# An antibody Fv against a cyanobacterial Nif11 domain

A lone tryptophan, flanked by glycines in a proline-rich loop, marked the binding site on the target, a Nif11 domain-containing protein from Cyanophyceae. Helices bearing glutamates and aliphatic side chains lay beside it. All structures and binding effects here, however believable, were computed and never measured.

Target: MAKQNAAQLLKAVKENQALKQRLKATENPEAFIKIAKESGYDFTQEELETEINKLSEEDLAAIINPGWGPRKHIHPR

Starting Fv: VH: QVQLQESGAGLVKPSETLSLTCGVAGGSSSLYPRSWIRQPPGKGLEWIGQIMFSPFTFYNPSLKSRVTISVDTSKSQFSLKLSSVTAADTAVYYCARAGTGEGLINYFAYWGQGTLVTVSS VL: DIQMTQSPSILSASVGDRVTITCRASQSISNYLAWYQQKPGKAPTLVIYDASNLLSGVPSRFSGTESGTEFTLTISSLQPDDFATYYCQQAYSLPLTFGQGTKLEIK

In silico complex, binder last:
């Protein structure tokens, strides 16, 4: 298996702090997918959306907190 | 190509809830901030709030928890509810989405056409 | 909340004029500033983002600059299509806020 999918990425970030920090630093969905691909995980934006919808709020926030967009003074609901 | 369209009732009675839906077509949009913005007739623009996913929902403090923005991914829609409306809530309501690409995530690149909601007895 | 103050409120100009619209932020917002154009009965359209970046498809006669907390939209040679209301909007912090608008009218 040369490439892994979005589900495998989201599982792998629980065990790989370097990858987790690189992904958390991304500022938009395109950068996230680019970093994932450089790390051996190939998927579309639609595939990422599908897998993100399966995560708990805690797990999702660990990867893309506070989400993408304006970041200063953001208070999640 | 991303396209947005507002829908909902154009007349709402005082003290009731304003309810609007934005249909989103032309690609995956759930990873991008999606916002509601309003404009009273002849006046400026006011940002109401935005949503990506459940933990990433943010509201203008001026609306004091009267606002709820939610998503329906099965229908590619997001919605606005604004409770306890008064005449001051009469405005054109727009839905909007952040742009694709570097730098554009912070700004409104795609807008619906807008829908007038009048609050009147 | 960050206040965005535009000047002038109304600007009368002729086709071919160079016009400048100013927006001032109540605090530093870095370059997180957009300009929108709105014509009557229509939604706003994004013209400039990150203070100076022209959106693809916008005519090159539009430009944006910043100095400290003051941001400027310039149209180098006004065309009939440019008569509209212009809004700035900061994207530095939530809540996102707009200037009150500048109406650009034909003289």
């Amino acid at each position: 298996m040369a490439k892994q999918n979005a589900a495998q990425l989201l599982k792998a970030v629980k065990e790989n702090q370097a990858l987790k920090q690189r992904l958390k630093a991304t500022e938009n969905p395109e950068a996230f997918i680019k970093i994932a691909k450089e790390s051996g995980y190939d998927f579309t934006q639609e595939e990422l959306e599908t897998e993100i919808n399966k995560l708990s709020e805690e797990d999702l926030a660990a990867i893309i907190n506070p989400g993408w967009g304006p970041r200063k003074h953001i208070h999640p609901r | 190509q991303v396209q947005l369209q507002e829908s909902g009732a154009g007349l709402v009675k005082p003290s009731e809830t304003l309810s609007l839906t934005c249909g989103v077509a032309g690609g995956s949009s759930s990873l991008y901030p999606r916002s509601w913005i309003r404009q009273p007739p002849g006046k400026g623009l006011e940002w109401i709030g935005q949503i990506m996913f459940s933990p990433f929902t943010f509201y203008n403090p001026s609306l004091k928890s009267r606002v709820t923005i939610s998503v329906d991914t099965s229908k590619s829609q997001f919605s606005l509810k604004l409770s306890s409306v008064t005449a001051a809530d009469t405005a054109v309501y727009y839905c909007a989405r952040a742009g694709t690409g570097e730098g554009l995530i912070n700004y409104f690149a795609y807008w619906g056409q807008g829908t007038l909601v009048t609050v009147s007895s | 909340d960050i206040q965005m103050t535009q000047s002038p409120s109304i600007l009368s100009a002729s086709v071919g004029d160079r016009v400048t619209i100013t927006c001032r932020a109540s605090q530093s917002i870095s370059n997180y500033l957009a300009w929108y154009q709105q014509k009557p009965g229509k939604a706003p359209t994004l013209v400039i983002y990150d203070a100076s970046n022209l959106l693809s498809g916008v005519p090159s006669r539009f430009s944006g600059t910043e100095s400290g907390t003051e941001f400027t939209l310039t149209i180098s040679s006004l065309q009939p299509d440019d008569f509209a209301t212009y809004y700035c909007q900061q994207a530095y912090s939530l809540p996102l806020t707009f200037g009150q608008g500048t109406k650009l009218e034909i003289k």

Antibody residues carry H: (heavy) or L: (light) and are numbered sequentially along each chain, not by an antibody scheme. Unprefixed residues belong to the target. Each mutant was made from and compared with the template, the best design up to that point.

In the starting model, H:Leu31 lay between Trp68 and the helical face around Leu48, while its CDR-H1 neighbours hydrogen-bonded to Glu30, Gln45 and Glu49. CDR-H2 covered the hydrophobic surface around Leu60, and CDR-H3 met the Trp68 loop.

## The Trp68 loop and its borders

The first mutant was H:p.Pro33Glu + H:p.Tyr59Trp + H:p.Ile105Leu. H:Pro33 had grazed Trp68 and Gly69, H:Tyr59 had no consistent partner, and H:Ile105 had rested on Asn28, Trp68 and Gly69. The mutant was predicted to bind much more weakly. It had no reliable pose, so the cause was uncertain, though a carboxylate beside the tryptophan may have been costly.

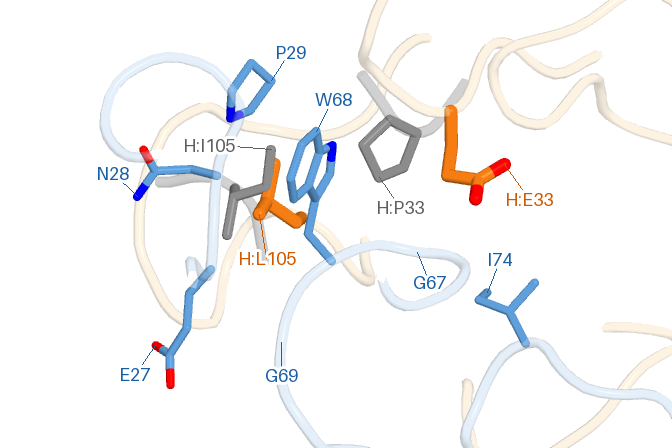
H:p.Ile105Leu + H:p.Pro33Glu near Asn28, Trp68 and Gly69, with old side chains gray, new ones orange and target residues blue. These views use one predicted model apiece and draw its polar contacts as dashes; the description keeps to bonds found in a majority of the models.

In H:p.Ser30Arg + H:p.Phe58Tyr + H:p.Ile105Tyr, the same isoleucine was replaced along with a serine hydrogen-bonded to Glu49 and a phenylalanine that brushed Pro66. The predicted effect was strongly negative. The antibody shifted: H:Arg30 left Glu49 for Asn53 and the Ile52 backbone, and H:Tyr105 lay on Asn28 and Pro29, away from Trp68. CDR-H2 lost packing on Ile52, Leu60 and Ile64, suggesting that the larger side chains had displaced it.

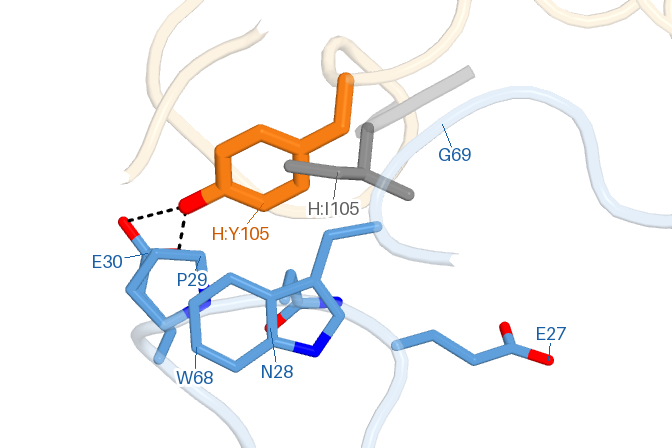
H:p.Ile105Tyr beside Asn28, Pro29 and Trp68.

H:p.Ile105Arg + L:p.Ser93Tyr changed the isoleucine against Trp68 and a serine in faint contact with His73. By the model, binding became far less likely. No dependable complex emerged; burying a charge in the isoleucine's place was one possible cause.

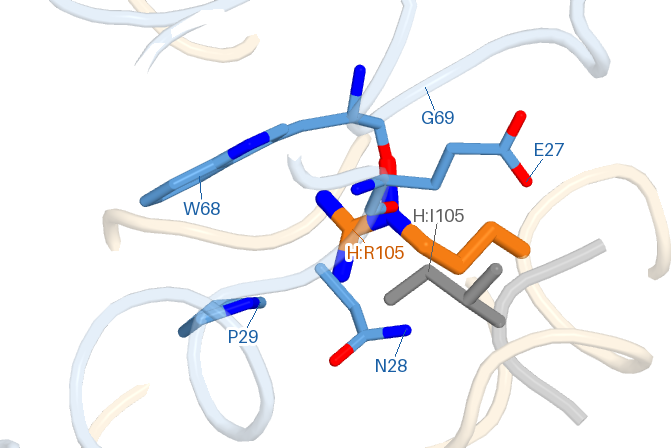
H:p.Ile105Arg with Asn28, Trp68 and Gly69.

H:p.Ser29Ala + H:p.Phe58Tyr altered residues that had only skimmed Glu49 and Pro66, respectively. Predicted binding was essentially unchanged, and the template was kept. H:Tyr58 hydrogen-bonded to the Pro66 backbone, H:Ser28 traded its Glu49 bond for one to the Glu46 backbone, and H:Phe56 lost Ile64. Gains and losses may have cancelled.

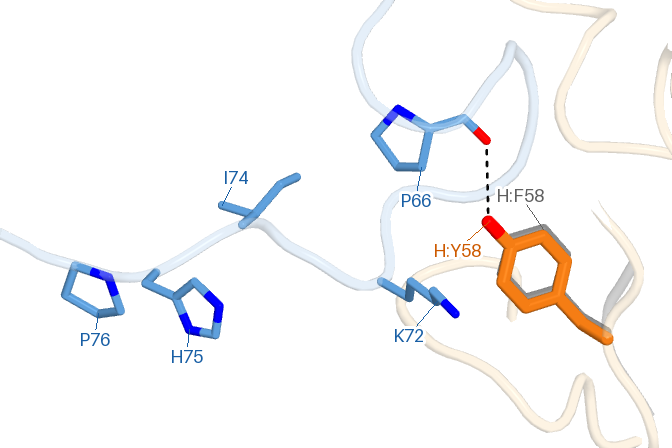
H:p.Phe58Tyr near Pro66, Lys72 and Ile74.

Next came H:p.Thr100Tyr + L:p.Tyr92Phe + L:p.Leu96Val. H:Thr100 had just reached Glu30, L:Tyr92 had no lasting contact, and L:Leu96 had leaned on Pro70. Much weaker binding was predicted. In a displaced pose, the new aromatics made only glancing contacts, L:Val96 fell short of Pro70, and H:Phe56 lost Ile64. The mutant appeared to give up packing without replacing it.

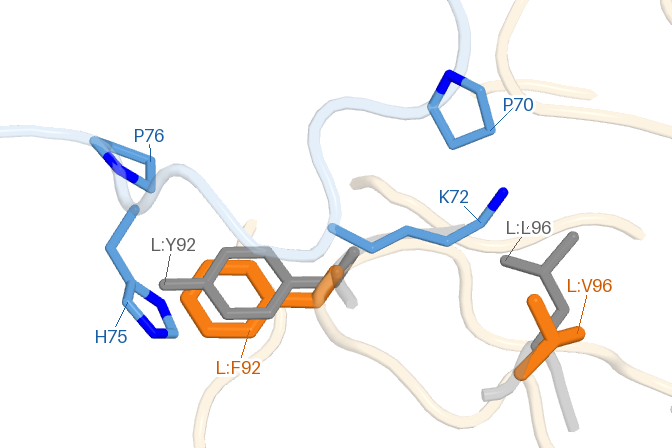
L:p.Tyr92Phe + L:p.Leu96Val near Pro70 and Lys72.

H:p.Met52Ile + H:p.Thr57Phe replaced a methionine lying on Gly67 and Trp68 and a threonine with no stable partner. The predicted effect was negative. Yet H:Ile52 kept the methionine's contacts, H:Phe57 reached Arg77, and L:Tyr92 gained a backbone hydrogen bond with Lys72. The contacts did not explain the decline.

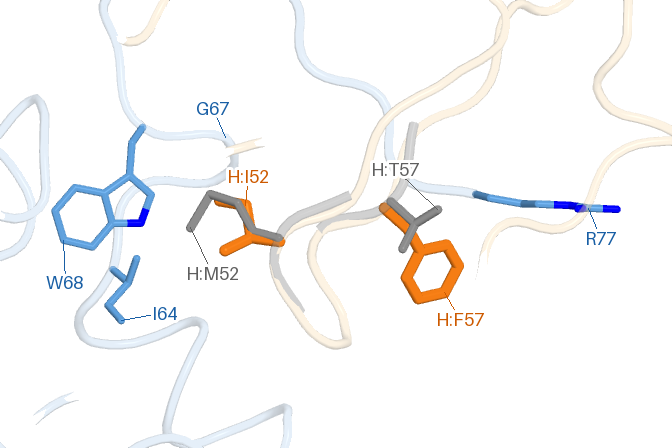
H:p.Met52Ile + H:p.Thr57Phe with Gly67, Trp68 and Arg77.

## CDR-H1 and the Gln45 helix

H:Tyr32 had packed against Pro29 and Gln45 and hydrogen-bonded to Glu30 and Gln45. H:p.Tyr32Leu + H:p.Pro55Gly + H:p.Tyr59Ile replaced it, together with a proline resting on Glu57 and the unengaged H:Tyr59. This mutant was far less likely to bind, by the model, and could not be placed with confidence. Leucine lacked the tyrosine's hydrogen-bonding hydroxyl, and glycine may have loosened CDR-H2.

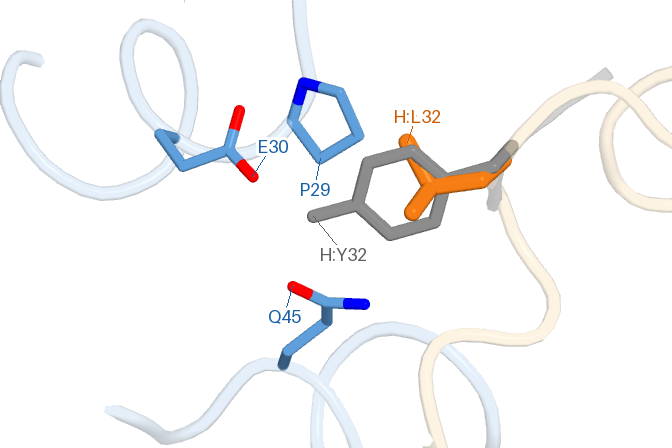
H:p.Tyr32Leu, overlaid on the template's pose, with Pro29, Glu30 and Gln45.

In H:p.Leu31Ile + H:p.Ser54Lys + H:p.Thr100Ser, the original leucine had nestled among Pro29, Gln45, Leu48, Glu49 and Trp68. The serine had hydrogen-bonded to Glu57, and the threonine had grazed Glu30. The prediction was for far weaker binding, with no trustworthy pose. Branching closer to the backbone might have fitted the leucine's pocket poorly, but that substitution was not tested alone.

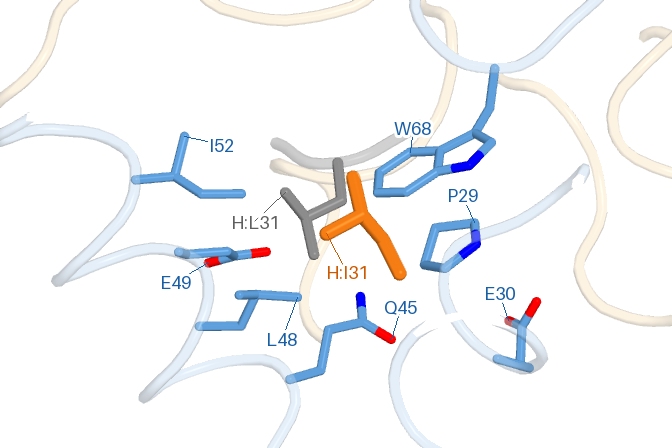
H:p.Leu31Ile, overlaid on the template's pose, among Pro29, Leu48 and Trp68.

H:p.Ser28Tyr + H:p.Pro33Phe + H:p.Ile105Ser changed a serine bonded to Gln45 and Glu49, plus the proline and isoleucine beside Trp68. The predicted effect was sharply negative. H:Phe33 met Gly67 and the H:Gly101 backbone bonded to Glu30, but H:Tyr28 and H:Ser105 scarcely reached the target, and H:Leu31 lost Leu48. The losses on both helix and loop probably outweighed the additions.

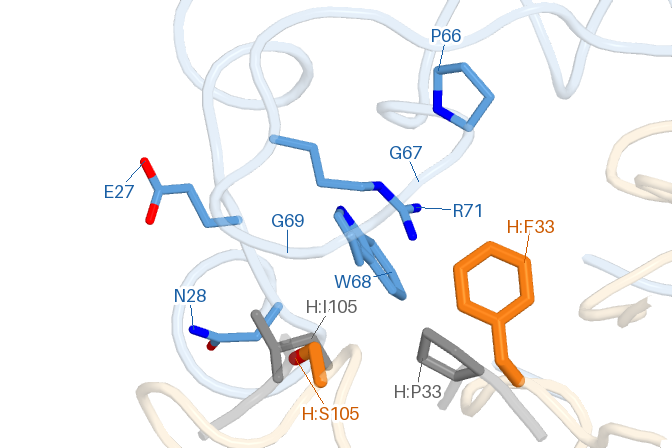
H:p.Ile105Ser + H:p.Pro33Phe near Asn28, Gly67 and Trp68.

## The surface from Leu60 across Trp68

H:p.Phe53Tyr + H:p.Thr100Val + H:p.Ile105Val added a hydroxyl to the ring lying on Ile52 and Leu60, removed one near Glu30, and shortened the side chain against Trp68. The model rated binding much less likely and gave no settled pose. A hydroxyl on a hydrophobic patch, or thinner packing on Trp68, could have contributed.

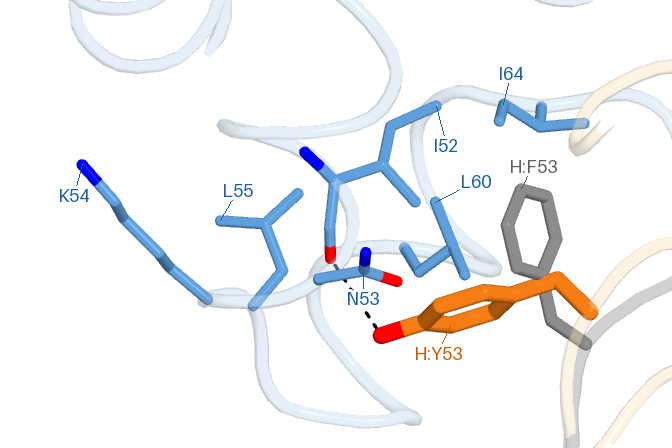
H:p.Phe53Tyr beside Ile52, Leu60 and Ile64.

H:p.Ser30Arg + H:p.Ile105Tyr revisited the partners of Glu49 and Trp68, this time leaving H:Phe58 intact. The pair was predicted to bind much more weakly. The antibody moved again, with H:Arg30 off Glu49 and H:Tyr105 on Asn28 and Gly69 but not Trp68. Despite some new contacts elsewhere, H:Ser28 also lost its Glu49 bond. The earlier decline had therefore not required H:p.Phe58Tyr.

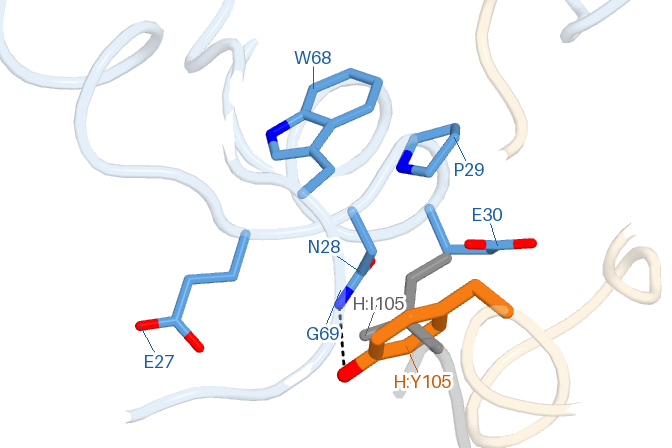
H:p.Ile105Tyr with Asn28, Trp68 and Gly69.

H:p.Phe53Val + H:p.Ser54Arg + H:p.Asn106Asp replaced the ring on Ile52 and Leu60, the serine bonded to Glu57, and an asparagine against Pro70. This mutant was predicted to bind more tightly and became the template, carrying all three substitutions forward. H:Val53 settled against Leu60, Ile64, Gly67 and Trp68, H:Arg54 hydrogen-bonded to the backbone of Ile52 and Leu55, and H:Asp106 stayed on Pro70.

H:Met52 and H:Phe58 also gained packing on Pro66, although some contacts lapsed, including the bond from H:Ser28 to Glu49. A smaller hydrophobe may have seated CDR-H2 closer to the loop while arginine capped carbonyls at the helix end, but their contributions could not be separated.

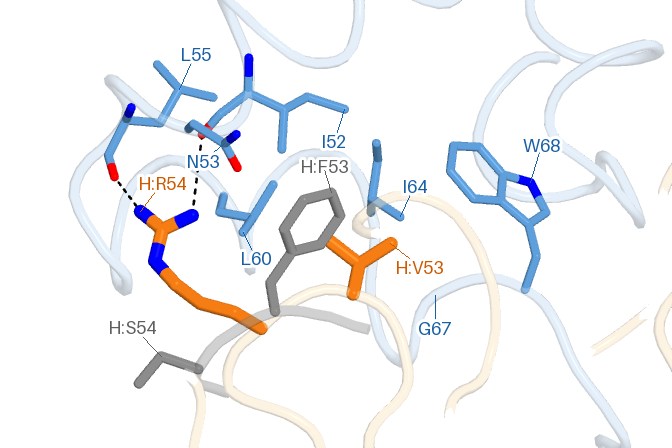
H:p.Phe53Val + H:p.Ser54Arg among Ile52, Leu55, Leu60 and Trp68.

H:p.Leu31Trp + H:p.Tyr32Val + L:p.Tyr32Glu followed. H:Leu31 had filled its pocket beside Trp68, H:Tyr32 had bonded to Glu30 and Gln45, and L:Tyr32 had lain against Lys72. The predicted effect was heavily negative, and no credible pose remained. Tryptophan may have overfilled the pocket, and valine's side chain could form no hydrogen bonds.

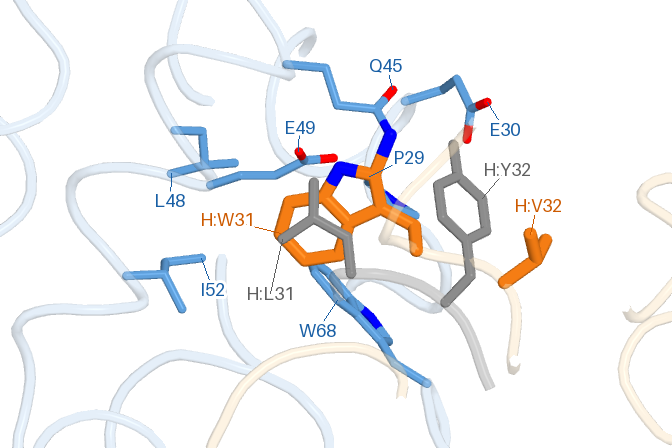
H:p.Leu31Trp + H:p.Tyr32Val near Glu30, Gln45, Leu48 and Trp68.

H:p.Val53Leu + H:p.Pro55Gly + H:p.Ile105Tyr altered the valine between Leu60 and Trp68, the proline on Glu57, and the isoleucine on Asn28 and Trp68. Binding was far less likely, by the model. In a shifted complex, H:Leu53 held only Ile64 and Trp68, H:Gly55 had no steady partner, and H:Arg54 lost its Ile52 bond. H:Tyr105 lay on Asn28 and Pro29. This tyrosine had now repeatedly accompanied a displaced pose, making it the leading suspect.

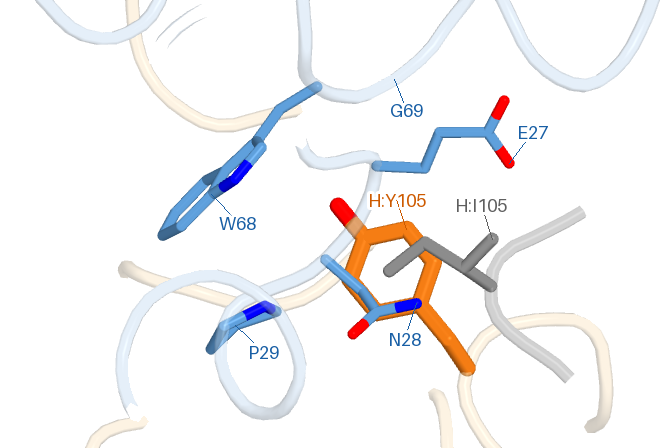
H:p.Ile105Tyr near Asn28, Pro29 and Trp68.

In H:p.Thr57Lys + H:p.Ile105Phe + H:p.Asp106Ile, the outgoing residues had respectively brushed Arg77, rested on Asn28 and Trp68, and covered Pro70. Predicted binding weakened greatly. H:Phe105 kept the isoleucine's partners and added Pro29, but H:Lys57 found none and H:Ile106 only skimmed Gly69 and Pro70. H:Pro33, H:Met52 and H:Val53 each lost packing along the Trp68 loop, suggesting a poorer overall fit.

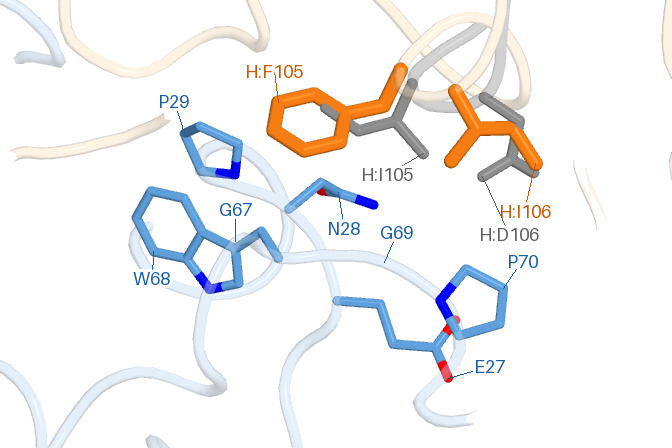
H:p.Ile105Phe + H:p.Asp106Ile with Asn28, Trp68 and Pro70.

## The charged rim at Glu30, Glu49 and Lys72

H:p.Gly27Tyr + H:p.Ser30Tyr + H:p.Thr100Arg replaced a glycine grazing Gln45, the serine bonded to Glu49, and the threonine near Glu30. The mutant was predicted to bind more weakly. H:Tyr27 made no lasting contact, H:Tyr30 added Ile52 and Asn53, and H:Arg100 formed a salt bridge with Glu30. The loss of the serine's side-chain bond to Glu49, or of glycine's flexibility, may have cost more than these contacts returned.

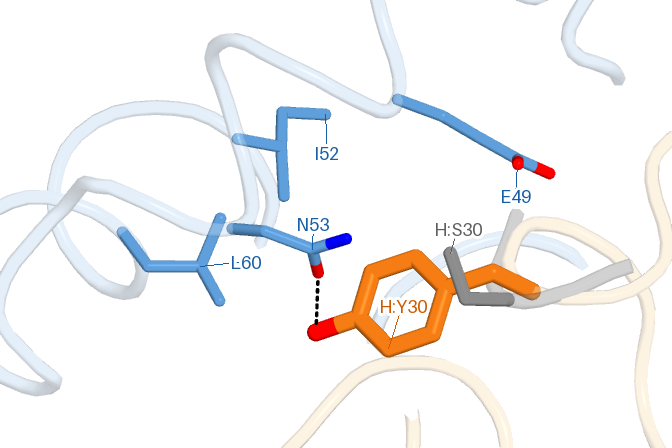
H:p.Ser30Tyr beside Glu49, Ile52 and Asn53.

H:p.Tyr32Gln + L:p.Tyr92Ala exchanged two tyrosines, the first engaged with Pro29, Glu30 and Gln45, the second by now with Lys72 and His73. The predicted effect was negative. Both replacements made only marginal contact, and a new salt bridge from H:Asp106 to Lys72 and a restored bond from H:Ser28 to Glu49 apparently did not make up for the rings.

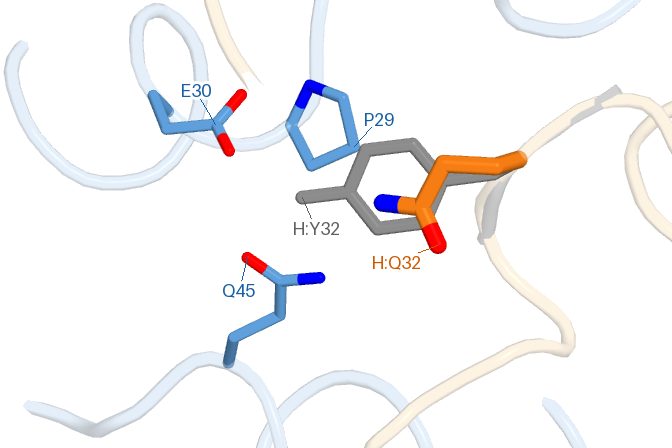
H:p.Tyr32Gln with Pro29, Glu30 and Gln45.

H:p.Val53Leu + L:p.Ser93Asp changed the valine against Leu60, Ile64, Gly67 and Trp68, and a serine now resting on His73. By the model, this mutant was more likely to bind, and it became the template. H:Leu53 kept all the valine's partners and L:Asp93 lay against Lys72, while L:Leu94 lost Ile74. Leucine may have filled the hollow more fully, and aspartate may have complemented the lysine's charge, although no salt bridge appeared. Neither was isolated, but leucine was evidently tolerated with H:Pro55 and H:Ile105 intact.

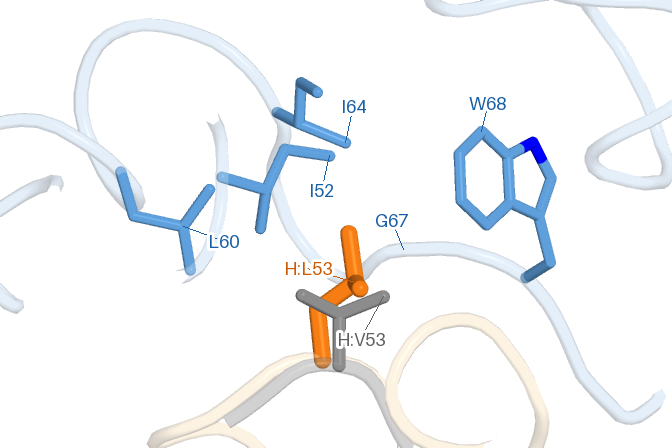
H:p.Val53Leu among Leu60, Ile64, Gly67 and Trp68.

## The whole interface

The best design carried H:p.Phe53Leu + H:p.Ser54Arg + H:p.Asn106Asp + L:p.Ser93Asp. It was predicted to bind more tightly than the starting Fv, through a confidently modelled interface.

Final Fv: VH: QVQLQESGAGLVKPSETLSLTCGVAGGSSSLYPRSWIRQPPGKGLEWIGQIMLRPFTFYNPSLKSRVTISVDTSKSQFSLKLSSVTAADTAVYYCARAGTGEGLIDYFAYWGQGTLVTVSS VL: DIQMTQSPSILSASVGDRVTITCRASQSISNYLAWYQQKPGKAPTLVIYDASNLLSGVPSRFSGTESGTEFTLTISSLQPDDFATYYCQQAYDLPLTFGQGTKLEIK

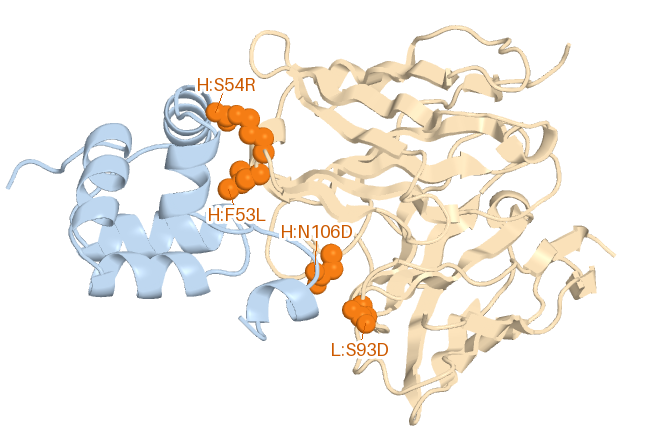
The final complex, with the target pale blue, the antibody pale orange and side chains that differ from the start as orange spheres.

The predictions favored surrounding Trp68 with nonaromatic hydrophobes: H:Leu31, H:Pro33, H:Met52, H:Leu53 and H:Ile105. Around that core, they favored small hydrogen-bonding residues at H:Ser28 and H:Ser30 along the Glu49 helix, H:Tyr32 bridging Glu30 and Gln45, and a long donor, H:Arg54, reaching the target's backbone. H:Phe56 and H:Phe58 supplied aromatic packing on Pro66. Toward the basic tail, the preferred combination kept L:Tyr92 and added the acidic H:Asp106 and L:Asp93.

The predictions disfavored every mutant that replaced H:Ile105, H:Leu31, H:Tyr32 or H:Pro55, or enlarged H:Ser28 or H:Ser30, though each such substitution came with others. They also argued against trading the snug fit around Trp68, or the existing hydrogen bonds, for bulkier side chains or a salt bridge at the rim.